# Reading a Minibinder Interface, Swap by Swap

The target is a zinc-binding domain-containing protein, possibly one domain of the full protein.

Target sequence: MQNSPKIDRTKWHKPTYLGHYDENASHYEGIRCYCKKCGLSFVFSAESQKNAFEVEHRYPGWLPTLCPMCSEQWERLKQDVIRFENLWESNHSQFASDQAFLKNWLASLQEAQKYGKKDFGSRICMLVKAIAHIQSSI

Starting binder, 78 residues: SFDDLSEEEMERLFYEIVERMFQKGMSEEEIEKLLAEMAKKSGGGYTFQFPSKNRNKPQYYQFGAKSMEELYERFMEQ

Here is the predicted structure of the unmutated complex.
Amino acid sequence: MQNSPKIDRTKWHKPTYLGHYDENASHYEGIRCYCKKCGLSFVFSAESQKNAFEVEHRYPGWLPTLCPMCSEQWERLKQDVIRFENLWESNHSQFASDQAFLKNWLASLQEAQKYGKKDFGSRICMLVKAIAHIQSSI
Amino acid sequence: SFDDLSEEEMERLFYEIVERMFQKGMSEEEIEKLLAEMAKKSGGGYTFQFPSKNRNKPQYYQFGAKSMEELYERFMEQ
């Protein structure tokens, strides 16, 4: 496209074996991506690619995995997950017997797991066991 | 140790491992087969894309922390 940003390979992360552009490409072009969370397509713009590869030094084969909307949702959900972790660390014994707290935390982690940004499997397993223990004691 | 990595650090590690696979002489097809195989071993919390010149869509690979540790040990440790 006219006015597409030029590729400056001297600024790319090295090694550059993995990449979207062969040695003959001179300009970035938008890349159609699909969101891991919602499945909808979005465009990784040429301008965003130049920033990602030349300024942030992401590997030249990198692609975003979330659309802008789901990325925003992930940031909000991540804050909820951090809040649960902080509460848990502040009073372990109180929250370990609080079934409502554990169930809400588990639901947040199960949703967060779908975004593919962090692996919550170990904590999910812990919460499932903790909830089952409380339920067997009632 | 991998639990302490940020999401950006984990993404960089994934791509660093893949670059090492290419450096060791693996073909794109061999890498895709290995990544798919590793994704089956553990439920995926991490989602990564591997760009492919031969496809209309990137392929998503989902790994747990254990799969990432195994890949790191195989390709990044001496």

Every verdict on binding below is a prediction drawn from a computed model of the interface; neither the structures nor the outcomes were measured.

## F22Y + T47L + Y60D

This mutant changed F22 on the binder's first helix, T47 on its first strand and Y60 on its second strand. It was expected to be a weaker binder than the starting design, which therefore remained the incumbent, meaning the best design so far. Y22 kept the contacts F22 had made with the target's Y17 and L18. L47 moved its backbone hydrogen bond from the target's G116 to K117 and touched K36, T65 and K117. At position 60, the tyrosine had lain against the target's Y34 and T65, and its side chain had hydrogen-bonded to the backbone of Y34. D60 gave that up for a salt bridge with K36. Binder residue E7 also lost its contacts with W74. One plausible reading is that a small charged side chain could not replace the broad aromatic surface of Y60, but three swaps came together and none can be blamed alone.

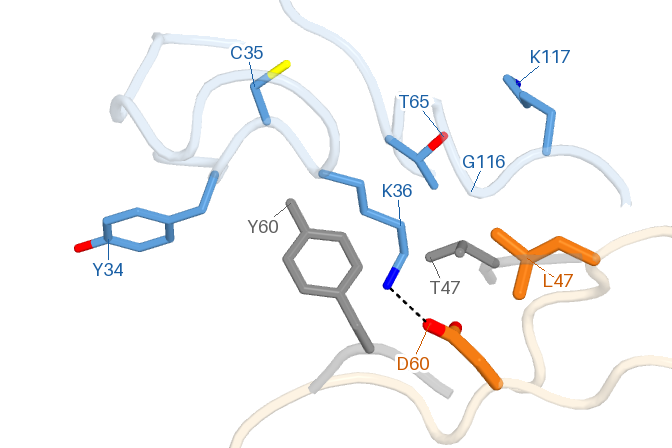
Close-up of T47L and Y60D, with the old side chains in gray, the new ones in orange and target residues, including Y34, K36 and K117, in blue. Throughout, dashed lines are the polar contacts of just the one model drawn; some don't hold up in repeat predictions, and the text doesn't count them.

## Q49A

Swapping Q49, on the first strand, for alanine gave a mutant that was expected to be a far stronger binder, and it became the incumbent. Q49 had touched the target's L63 and T65, and its side chain had hydrogen-bonded to the backbone of P64. A49 kept only the contact with L63. Elsewhere, the binder's R55 now reached Y21 and I31, and N56 hydrogen-bonded to the backbone of R32. A likely reason is that a small, nonpolar residue suits the spot beside L63 better than a longer polar one, though the size of the gain is more than these contacts explain.

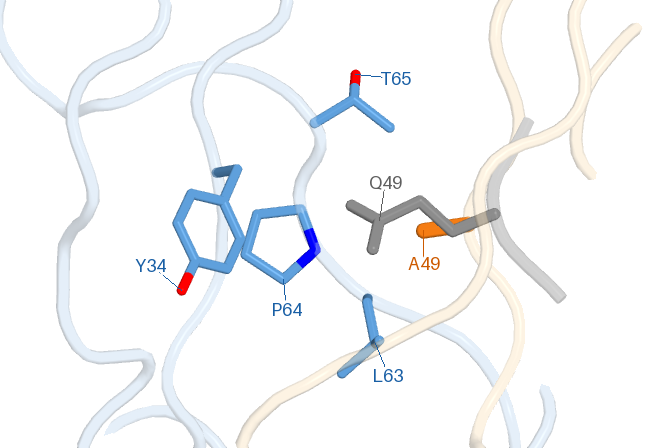
Close-up of Q49A beside the target's L63, P64 and T65.

## N56L

N56 sits in the loop between the binder's two strands, where its side chain hydrogen-bonded to the backbone of the target's R32 and lay against that residue. With leucine there, the mutant was expected to be a weaker binder, and the incumbent stayed. L56 held no steady contact with the target, and neighboring R55 lost its touch on I31. Leucine cannot make a side-chain hydrogen bond, and here it found no greasy partner in exchange, which may be why it fared badly.

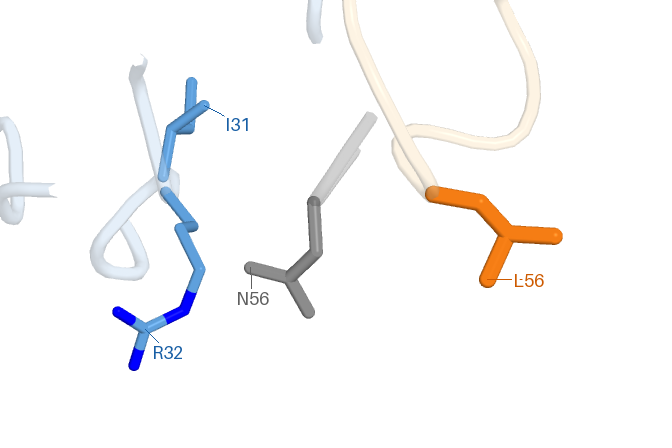
Close-up of N56L near the target's I31 and R32.

## E7D + E11Y + Y15K

All three swaps fell on the first helix, and the mutant was expected to be a far weaker binder; the incumbent was kept. E7 had hydrogen-bonded to the target's W74 and formed a salt bridge with K78, while the shorter D7 touched only K117. E11 had bridged R58 and K117 and hydrogen-bonded to W62; Y11 merely lay against Y59 and W62. Y15 had rested on L18, Y59 and W62, whereas K15 turned to H13 and Y59. The combined loss of acidic and aromatic contacts probably explains the drop, but the swaps cannot be ranked against one another.

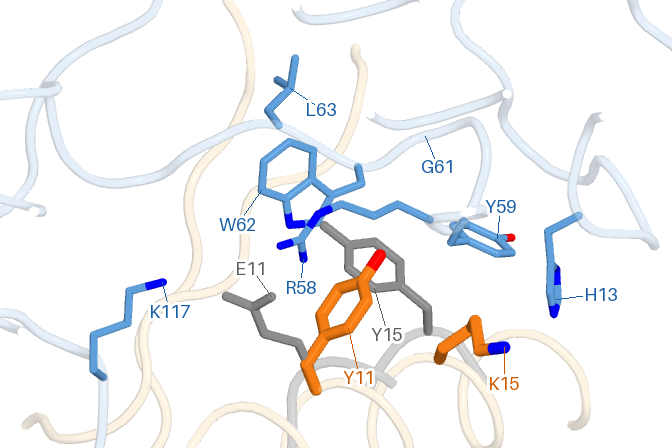
Close-up of E11Y and Y15K, with the target's H13, R58, Y59, W62 and K117 among the residues drawn.

## N56D

Position 56 came up again, this time with aspartate, and the mutant was expected to bind about as well as the incumbent, which was not replaced. D56 lost the asparagine's hydrogen bond and its contact with R32, just as L56 had. Losing those contacts therefore cannot by itself account for the leucine result. The polar character shared by asparagine and aspartate may matter more in this loop than the bond itself.

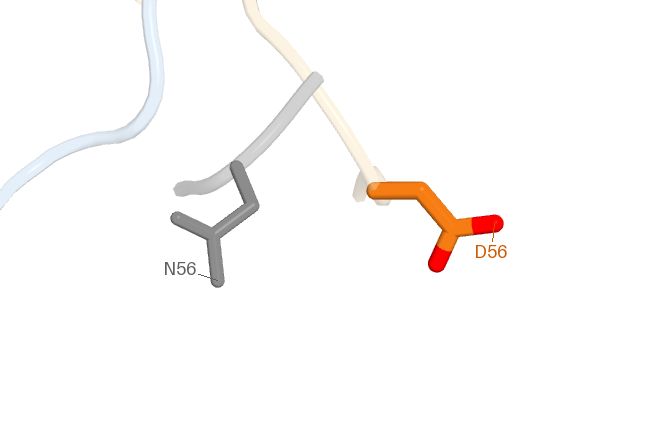
Close-up of N56D, with the old binder laid onto the new pose and no target residue close enough to be drawn.

## Q62K

Q62, on the second strand, had hydrogen-bonded to the target's K36. The lysine mutant was expected to be a weaker binder, so the incumbent carried on. K62 made no steady contact, and although the binder's Y60 picked up a touch on K36, N56 lost its hold on R32. The simplest inference is charge: a lysine facing a lysine is repelled, where a neutral glutamine could share a hydrogen bond.

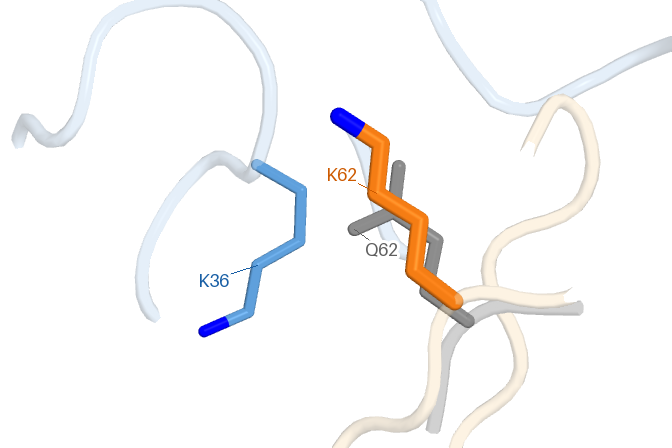
Close-up of Q62K near the target's K36.

## E7R + E16R + A49I

This mutant reversed the charge at two first-helix positions and enlarged the strand residue A49. It was expected to be a far weaker binder, and the incumbent held. R7 lost E7's hydrogen bond to W74 and its salt bridge with K78, and instead lay near K117, a like charge, while its side chain hydrogen-bonded to the backbone of G116. R16 had only a marginal contact with Y59. I49 touched both L63 and T65, so more contact at that site did not rescue the design. Placing positive charge against a lysine-rich patch is a reasonable suspect, though the three effects remain tangled.

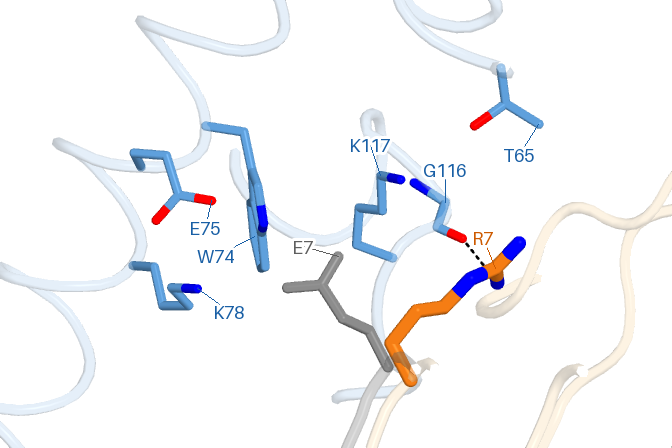
Close-up of E7R, with the target's W74, E75, K78, G116 and K117 among the residues drawn.

## F50Y

F50, on the first strand, lay against the target's L18. Its tyrosine mutant was expected to be neither stronger nor weaker, and the incumbent stayed. Y50 left L18 for a faint contact with L63. Meanwhile the binder's E16 gained a hydrogen bond to Y59, and the backbone of A65 lost one to D119. Tyrosine keeps the aromatic ring, which may be why the swap was tolerated.

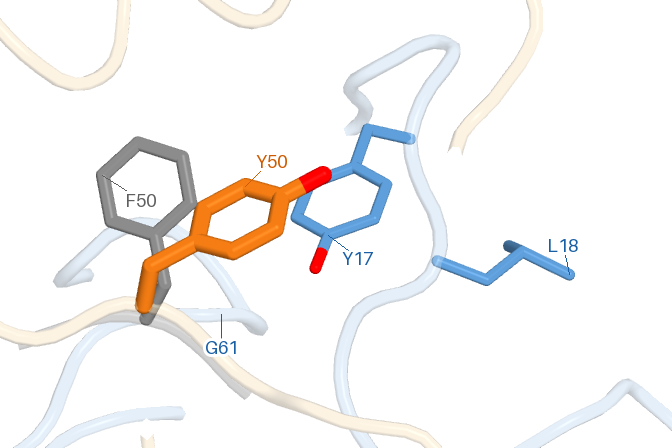
Close-up of F50Y near the target's Y17, L18 and G61.

## R55S

R55, in the loop between the strands, had reached the target's Y21 and I31. Cutting it back to serine was expected to leave binding about the same, so the incumbent did not change. S55 had no steady contact, and N56 let go of R32, while K57 gained a touch on Y34. On this evidence the arginine's contacts contributed little to the prediction.

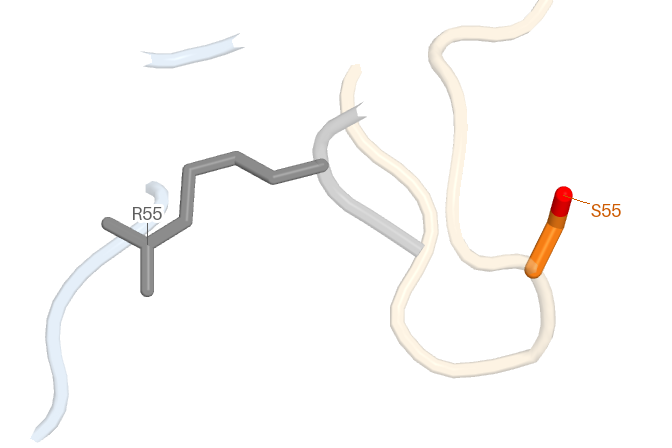
Close-up of R55S, with the old binder laid onto the new pose and no target residue close enough to be drawn.

## T47Y

With tyrosine in place of T47 on the first strand, the mutant was expected to be a weaker binder, and the incumbent survived. Y47 still touched the target's K36 and G116 and kept the backbone-to-backbone hydrogen bond with G116. The contacts do not explain the decline; the extra bulk is a possible cause, but no more than that.

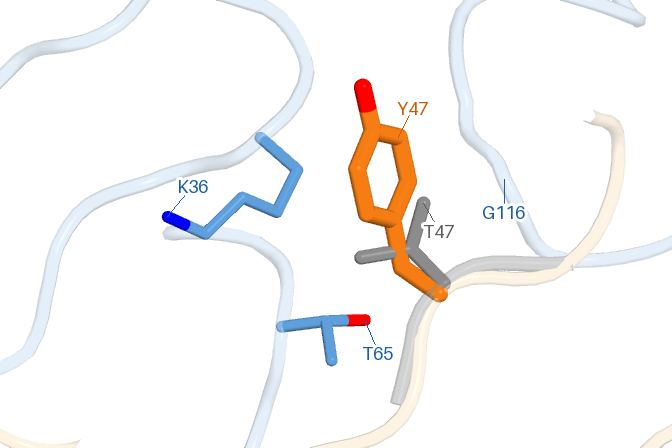
Close-up of T47Y beside the target's K36, T65 and G116.

## R12D

R12, on the first helix, had only a slight contact with the target's Y59. The aspartate mutant was expected to be a stronger binder and became the incumbent. D12 formed a salt bridge with R58 and lay against Y59, and the binder's E8 also gained a salt bridge with R58. Opposite charges offer a natural explanation: an acid suits a neighborhood containing R58, where an arginine would be repelled.

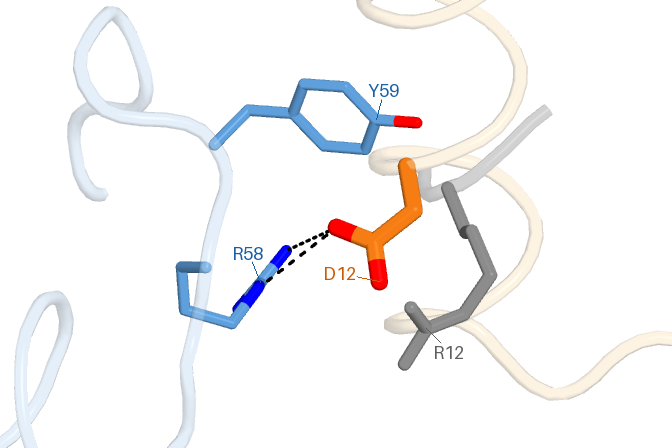
Close-up of R12D with the target's R58 and Y59.

## Y46M

Y46, on the first strand, lay across the target's K117, K118 and D119. Its methionine mutant was expected to match the incumbent, which kept its place. M46 touched K117 alone, so the wider tyrosine contact was apparently not essential. A flexible, nonpolar side chain may have been enough here.

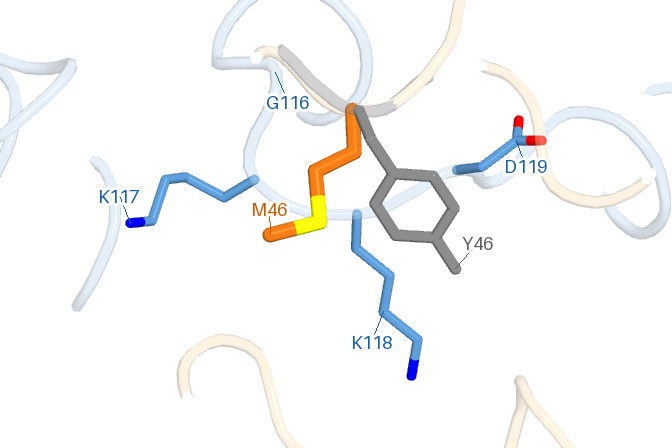
Close-up of Y46M near the target's G116, K117, K118 and D119.

## D12S + Y46H + F50Y

This combination was expected to be a weaker binder, leaving the incumbent as it was. S12 lost D12's salt bridge with R58 and had only a slight contact with Y59. H46 touched K117, and its side chain hydrogen-bonded to that residue's backbone, but it lost K118 and D119. Y50 stayed against L18. Since F50Y alone had been roughly neutral, the other two swaps, or the combination, are likelier sources of the loss; the missing charge at position 12 is one candidate.

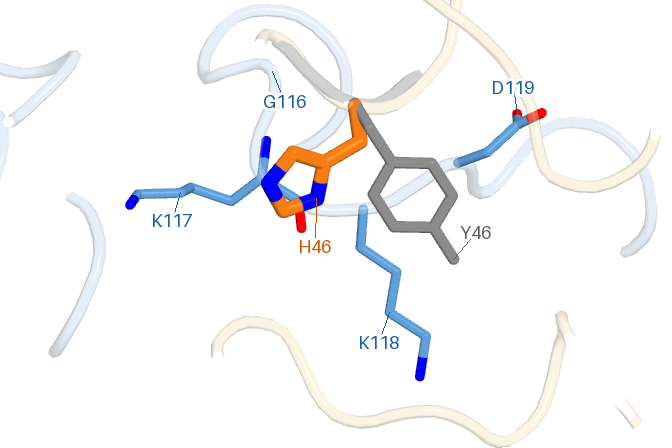
Close-up of Y46H near the target's G116, K117, K118 and D119.

## D12Y

Here position 12 was tested alone, and the tyrosine mutant was expected to be a weaker binder; D12 stayed in the incumbent. Y12 made only faint contacts with the target's H13, H57 and Y59. The salt bridge with R58 vanished, and so did the one from the binder's E8. An uncharged ring evidently did not replace the acid's attraction to R58, if that attraction is what counted.

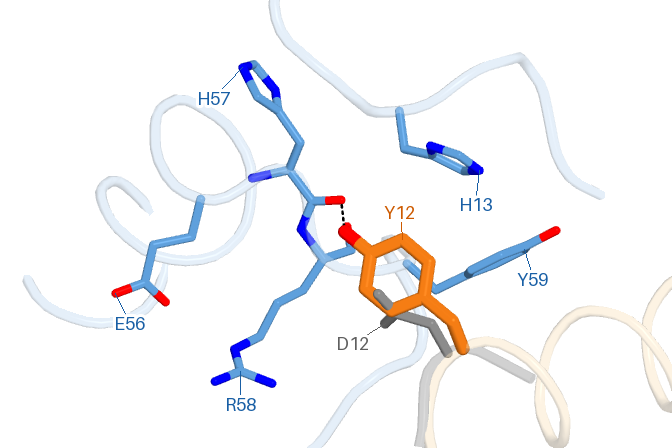
Close-up of D12Y, with the target's H13, E56, H57, R58 and Y59.

## R55K

In the current incumbent, R55 made a salt bridge with the target's E29, hydrogen-bonded to the backbone of H20 and touched Y21 and I31. The lysine mutant was nevertheless expected to bind about equally well, and the incumbent remained. K55 made no steady contact, and N56 again lost R32. As with serine, losing this loop's contacts carried little predicted cost.

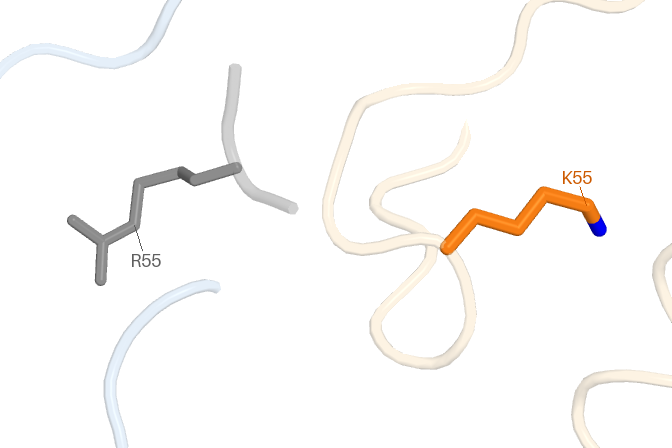
Close-up of R55K, with the old binder laid onto the new pose and no target residue close enough to be drawn.

## E8Q + F63L + A65N

These swaps touched the first helix, the second strand and the last helix. The mutant was expected to be a stronger binder and took over as the incumbent. Q8 still lay against the target's R58 but lost E8's salt bridge, and D12 lost its own bridge to R58 too. Position 63 had no steady contact before or after. N65 kept the backbone hydrogen bond to D119 and the contact there, while the backbone of D3 gained one to K118. The contacts do not clearly account for the improvement, and no single swap can claim it.

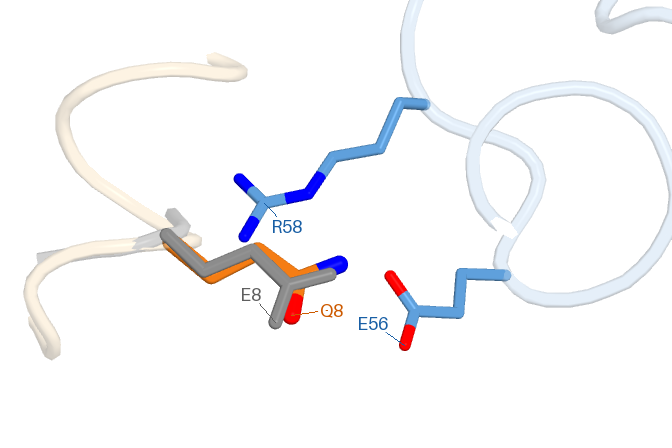
Close-up of E8Q near the target's E56 and R58.

## E11D

E11, on the first helix, bridged the target's R58 and K117 and hydrogen-bonded to W62. Shortened to aspartate, it gave a mutant expected to be on a par with the incumbent, which was retained. D11 kept R58 and W62 but lost K117, consistent with its shorter reach. Keeping the acid near R58 was apparently sufficient.

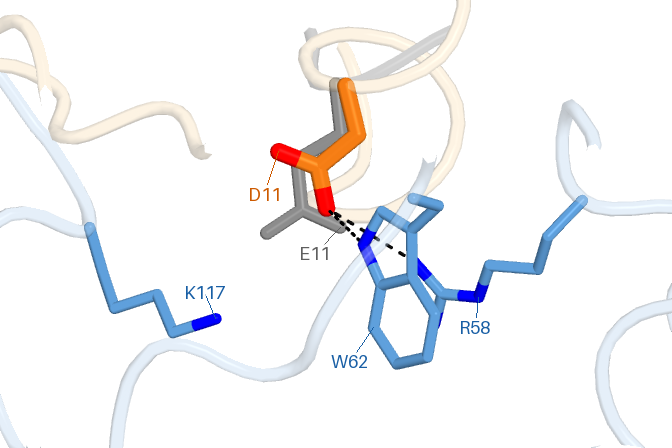
Close-up of E11D with the target's R58, W62 and K117.

## The Final Design

The best design overall was the E8Q + F63L + A65N mutant, which also carried Q49A and R12D. It was expected to be a far stronger binder than the starting design.

Final binder: SFDDLSEQEMEDLFYEIVERMFQKGMSEEEIEKLLAEMAKKSGGGYTFAFPSKNRNKPQYYQLGNKSMEELYERFMEQ

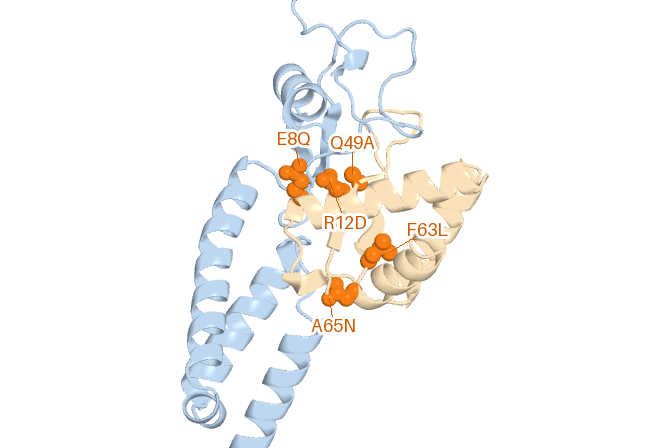
The whole final complex, with the target in pale blue, the binder in pale orange and the side chains that differ from the start as orange spheres.

## What This Target Wants from a Binder

The predictions favor a first helix that presents acids to the target's basic residues and aromatic rings to its greasy ones. E7 and E11 face K78, R58 and K117, and also meet W74 and W62. Aspartate was tolerated at 11, whereas replacements at 7 appeared only in combinations that fared far worse. At 12, aspartate was favored over arginine and tyrosine, though its salt bridge with R58 was absent from the final model, so that bond may not be the whole story. Y15 and F22 cover Y17, L18, Y59 and W62 between them, but they too were changed only in company.

On the strands, the predictions favor a small alanine at 49 beside L63, and threonine at 47, where tyrosine alone was weaker. Position 62 favors a neutral hydrogen-bonding side chain facing K36. Y60 offers an aromatic surface to Y34, with its importance untested in isolation. Position 46 accepted methionine, and position 50 accepted tyrosine.

The loop is more forgiving. R55 could become serine or lysine, and N56 could become aspartate, with little predicted change, but leucine at 56 was disfavored. Above all, the predictions advise against placing positive charge opposite the target's lysines and arginine, and against assuming that more contacts always mean stronger binding.